# Side-chain swaps in a minibinder against a Helicobacter salomonis sel1 repeat protein

The binder covers a patch of helices and loops near the C-terminus of a sel1 repeat family protein from Helicobacter salomonis. Leucine, isoleucine and methionine give this surface a nonpolar core, bordered by charged residues, most of them acidic.

Target sequence: MVFSSVKNVLRTALLLGVCYSGAWADEAYTTQACEDGWSFIYDLESKVEQGEDITEAAIKQVGAKALASFQKATKTGKTCGYEGLGYLYEKGYGVKKNRTKAIQLYQKVANKGYGIGYGRIARLFQNNEKKMLHYLDLCRKAPHSPGGEGRDDKCALAAGLIED

Starting binder, 84 residues: GEEEKKEIRELIELLKELIEKLKKSKDKEEREELIFDGAVVMNLLKLRIKKYGDELKDEEGKEIFKEAKKLIKKARRILKKAAQ

The two are predicted to dock like this:
Amino acid sequence: MVFSSVKNVLRTALLLGVCYSGAWADEAYTTQACEDGWSFIYDLESKVEQGEDITEAAIKQVGAKALASFQKATKTGKTCGYEGLGYLYEKGYGVKKNRTKAIQLYQKVANKGYGIGYGRIARLFQNNEKKMLHYLDLCRKAPHSPGGEGRDDKCALAAGLIED
Amino acid sequence: GEEEKKEIRELIELLKELIEKLKKSKDKEEREELIFDGAVVMNLLKLRIKKYGDELKDEEGKEIFKEAKKLIKKARRILKKAAQ
């Protein structure tokens, strides 16, 4: 045996290689363009919650910025873009409100195995208990976790079950 | 009447049980599951209060809704903190 220290170095390098595989799952989902898109939405929604007078034109302008950001994310292959686009159609921010299109976009997220897509769909069925529970079950069974926030607690959050 | 009261009481007792288990649980996966189950049961209870709030006006019904609303407020705080 030439050196035990050489064997120790090789084992350390192998351990570091395993750690890197987890980062790829997270980077496949999100990007800065999505963070920018959500920032526009959160700023808008915070102002509305605080009782500020927000014009329809301002909502349309902010929604257009968020739309461009999420579209940029989808063009670079980031699944978070479909979640963001789904939310814009759900709320009618920068686009005409379209529940069917919102569900289709959230389904694209879910088809990649990210449970948050099913959680968002469950949110749209809060008045249909059977369908809501069905999509919540699909959310908690999704294979990607936590990159798509498919954990049980994140499913409840995505469906809005803990909100005030 | 009596069937709706029974269902609401069962949801109340289940939510109490889930919240007490969550307070004592140290296991990460168990806690995540309890948060999910608790949030679902809490939401089902909210839906029953909304649906039947104007029908159950006798003293028993009023006490059931008062208890349910108090429990929902407590449960929401606990679940929200646990989910952070």

Binder helix 2 makes most of the contacts: F36 lies against target L136 and R140, A39 meets target L161 and I162, and R48 pairs with target E129. Helix 3 covers the end of the target chain. Below, residues belong to the binder unless marked as the target's, and each mutant is compared with the parent sequence, the best design up to that point. All structures and binding effects, however plausible, are computed rather than measured.

1. With E32A and F36Y, predicted affinity rises, and both swaps enter the parent sequence. Alanine gives up a salt bridge to target R151 but removes a negative charge beside target D153. Tyrosine keeps the ring's contacts with target L136, R140, D152 and C155, while D37 loses its bridge to target R140. Relief of repulsion may explain the gain, though neither swap is tested alone.

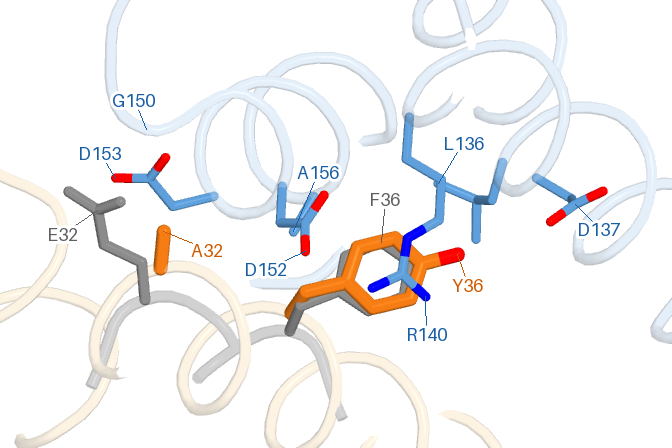
E32A and F36Y near target L136, R140, D152 and D153, with old side chains gray, new ones orange and target residues blue. The close-ups each come from a single predicted structure, whose polar contacts are dashed; the description keeps to bonds found in a majority of the models.

2. A83V scores level with the parent sequence, which stays unchanged. At the end of helix 3, valine keeps alanine's contact with target L157 and also reaches target D153 and I162. Extra contact alone does not guarantee a better prediction.

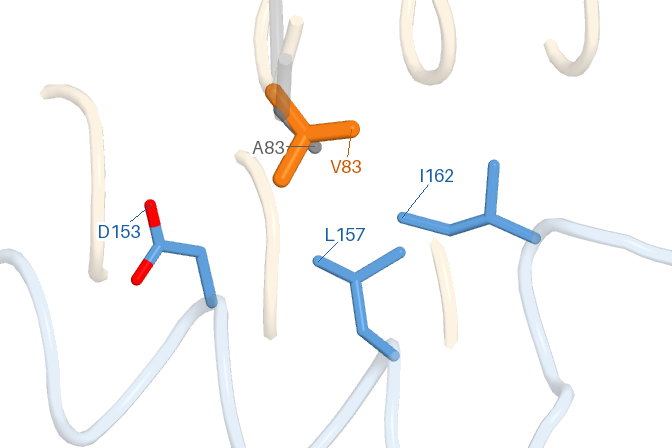
A83V beside target D153, L157 and I162.

3. K28G with E33Y comes out behind in the prediction. Glycine removes the salt bridge that K28 makes to target E149 in the parent sequence, and may loosen helix 2. Position 33, formerly at the fringe of target R140 and D152, now meets target R11, but new contacts with the target's N-terminal stretch apparently do not compensate.

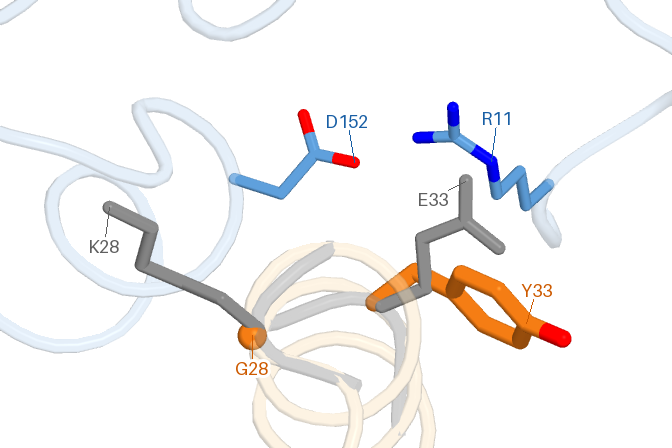
K28G and E33Y with target R11 and D152, the old binder overlaid on the new pose.

4. The mutant carrying Y36K, R76N and L79P scores far below the parent sequence. The old residues touch target L136, R140, I162 and D164, among others, whereas the mutant cannot be placed reliably on the target. Losing the aromatic ring and putting proline inside helix 3 are both plausible causes.

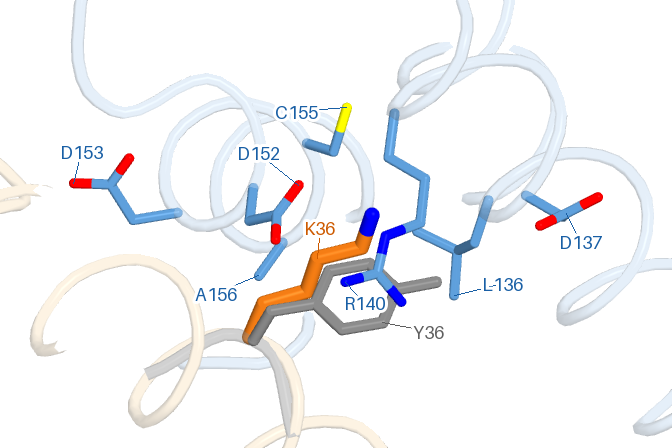
Y36K overlaid on the earlier pose, near target L136, R140, D152 and C155.

5. Predicted affinity falls sharply with A32M and L44Y. Methionine extends from target D153 to R151, and tyrosine from target E129 to L133, while Y36 loses touch with target C155. The larger side chains may disturb how helix 2 sits.

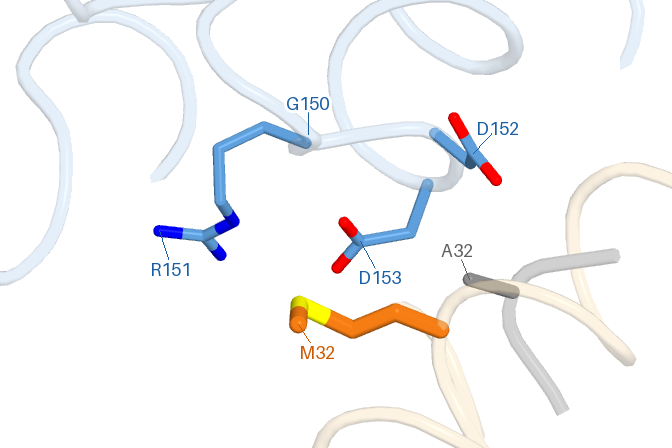
A32M beside target R151, D152 and D153.

6. R48K with A83W is inferior by the score. Lysine keeps the positive charge but loses the salt bridge to target E129, perhaps because it is shorter than arginine. Tryptophan adds contacts with target K154 and I162 and a hydrogen bond to target D164, while R76 and K80 shift to target E163. Either the lost bridge or this rearrangement could be responsible.

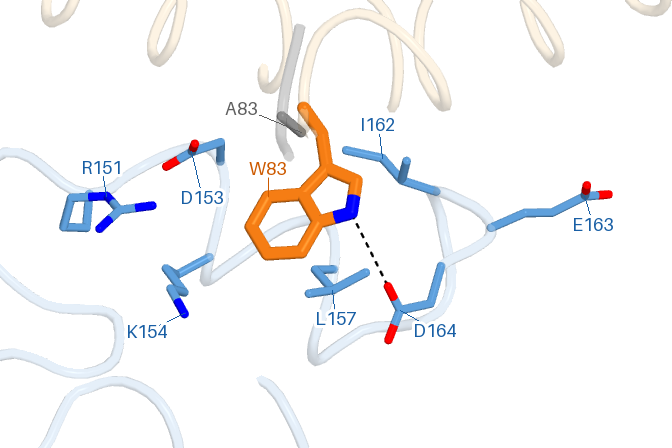
A83W among target K154, L157, I162 and D164.

7. Combining A32E, Y36F and M42L gives what is expected to be a much weaker binder. Phenylalanine keeps tyrosine's partners, and position 42 still only grazes the target. Glutamate again sits close to target D153, which supports charge repulsion as an explanation without isolating it.

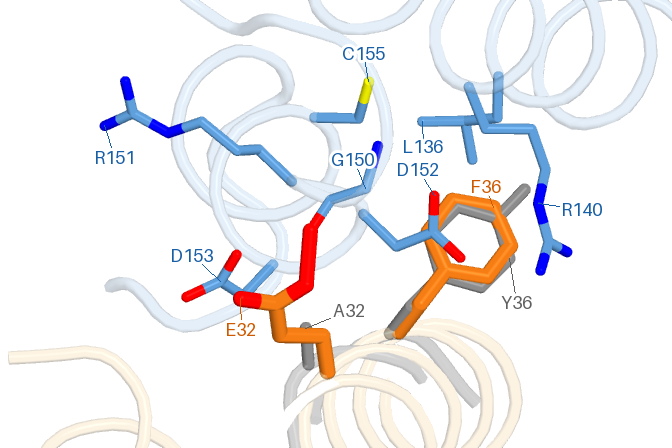
A32E and Y36F near target L136, R140, D152 and D153.

8. E33D and L47F together score below the parent sequence. Aspartate brings a negative charge near target D152, which glutamate only brushed, and Y36 loses contact with target C155. Phenylalanine, like leucine, hardly engages target N127 and E129, so it seems to offer nothing against the likely repulsion.

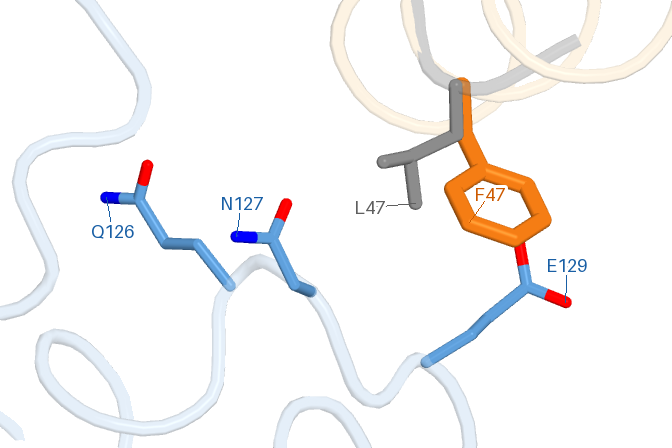
L47F beside target Q126, N127 and E129.

9. The mutant with I8V, M42K and A83V comes out ahead in the prediction and becomes the parent sequence. Where methionine scarcely reached the target, K42 hydrogen-bonds to the backbone of target L161 and D164 and rests against target I162. K46 also gains a bond to the backbone of target D164. Position 8, in helix 1, makes no lasting target contact, and A83V alone was neutral, so the long hydrogen-bond donor at 42 is the likeliest contributor.

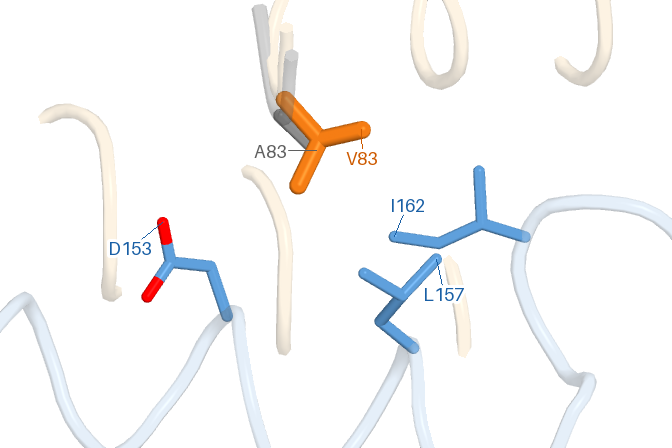
A83V with target D153, L157 and I162.

10. R48T alone makes predicted affinity fall steeply. Arginine forms a salt bridge with target E129, whereas the short, neutral threonine holds no target contact. This single swap is direct evidence for the value of R48, most likely through that charge pair.

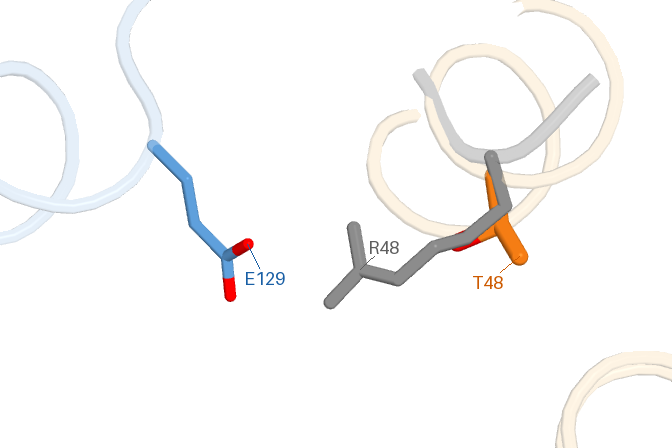
R48T and target E129.

11. A32R with I35F is far inferior by the score. Both old side chains lie against target D153. Arginine now approaches the similarly charged target R140, and phenylalanine moves onto target A156 and I162. The binder shifts and A39 leaves target L161, suggesting that this part of helix 2 tolerates added charge or bulk poorly.

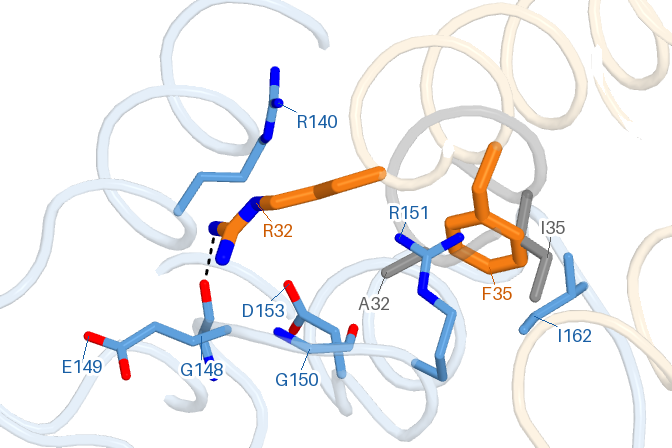
A32R and I35F near target R140, D153 and I162.

12. E33M, I35V and R48H put the mutant far behind in the prediction. Methionine removes a negative charge near target D152, and valine still touches target D153, but histidine fails to keep the bridge to target E129. K42 and K46 also lose their bonds to target D164. Given R48T, the missing arginine is the leading suspect.

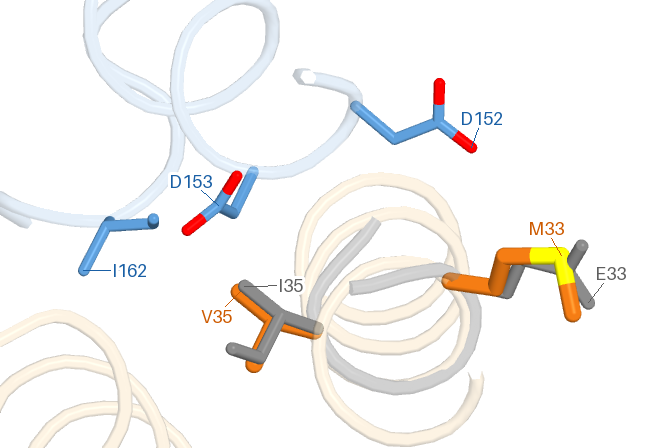
E33M and I35V near target D152, D153 and I162.

13. E33R leaves predicted affinity essentially unchanged and is not kept. Reversing a negative charge beside target D152 looks attractive, but arginine only skims that residue and forms no salt bridge. Position 33 may be too peripheral for its charge to count for much.

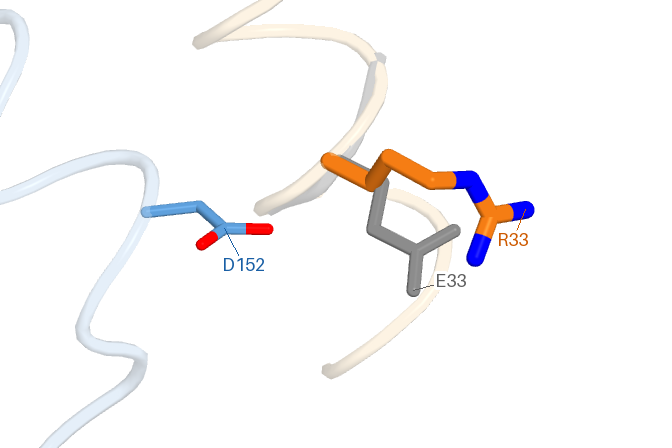
E33R beside target D152.

14. V40F is expected to be a far weaker binder. Valine lightly touches target L133, L136 and L161, and phenylalanine presses against these and target M132. A ring suits this nonpolar patch chemically, so the added contacts do not explain the loss. It may simply be too large for the space under helix 2.

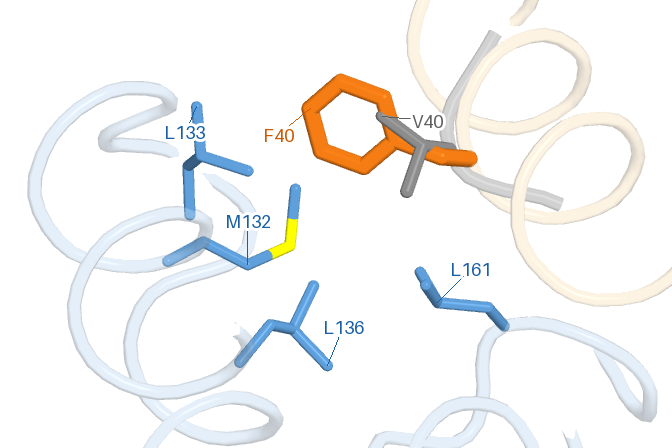
V40F among target M132, L133, L136 and L161.

15. L79Y with K80Y scores about the same as the parent sequence, and neither swap is retained. Position 79 stays at the margin of target I162, while position 80 moves from target I162 and E163 to E163 and D164. K42 and K46 lose their backbone bonds to target D164 at no net cost, so those bonds may be dispensable.

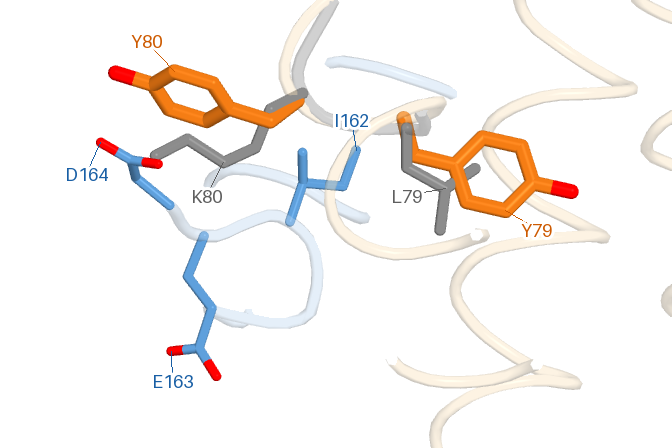
L79Y and K80Y beside target I162, E163 and D164.

16. With Y36E, K42S and V83I, predicted affinity falls a long way. Glutamate trades the ring's packing against target L136, R140 and D152 for backbone hydrogen bonds to target C155 and A156. Serine loses all of lysine's contacts, and isoleucine keeps target I162 but not D153. The losses at 36 and 42 probably outweigh the new bonds, though their shares cannot be separated.

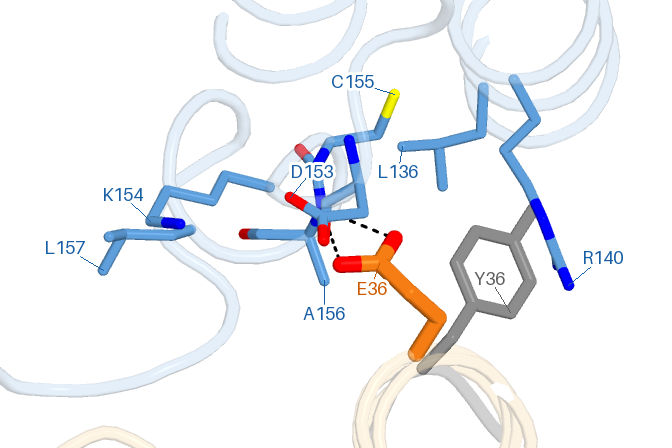
Y36E near target L136, R140, C155 and A156.

17. N43Q is superior by the score and joins the parent sequence. Glutamine preserves asparagine's packing against target M132 and L161 and adds a hydrogen bond to the backbone of target Q126. Its extra methylene probably lets the same amide group reach a new partner.

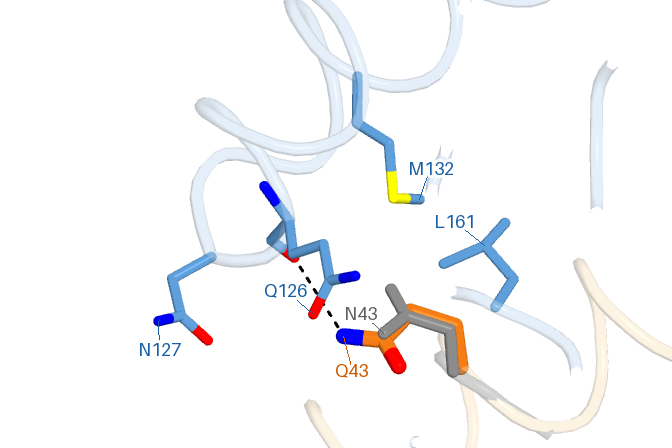
N43Q among target Q126, N127, M132 and L161.

The best design overall carries I8V, E32A, F36Y, M42K, N43Q and A83V. It scores far above the starting binder, and its interface is predicted with confidence.

Final sequence: GEEEKKEVRELIELLKELIEKLKKSKDKEERAELIYDGAVVKQLLKLRIKKYGDELKDEEGKEIFKEAKKLIKKARRILKKAVQ

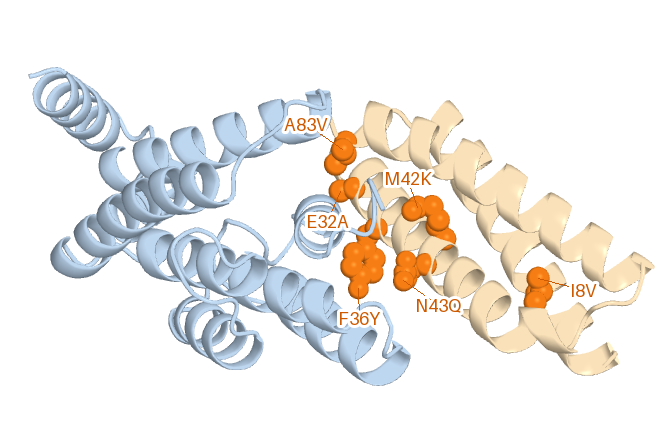
The final complex, with the target pale blue, the binder pale orange and side chains that differ from the start as orange spheres.

For this target, the predictions favor an interface carried by helix 2. The clearest preferences, each isolated by a single swap, are arginine at 48 to pair with target E129, glutamine at 43 to reach the backbone of target Q126, and compact valine over phenylalanine at 40. Combined swaps also point to a small neutral residue at 32 beside target D153, an aromatic ring at 36 against target L136 and R140, and lysine at 42 to bond to the backbone of target L161. I35 and A39 supply nearby packing, while the helix 3 swaps at 79, 80 and 83 show no benefit by themselves.

The predictions disfavor shortening residue 48 or crowding the nonpolar patch at 40. With less certainty, they also argue against charge or bulk at 32, rings at 35 and 44, and glycine or proline within the contacting helices.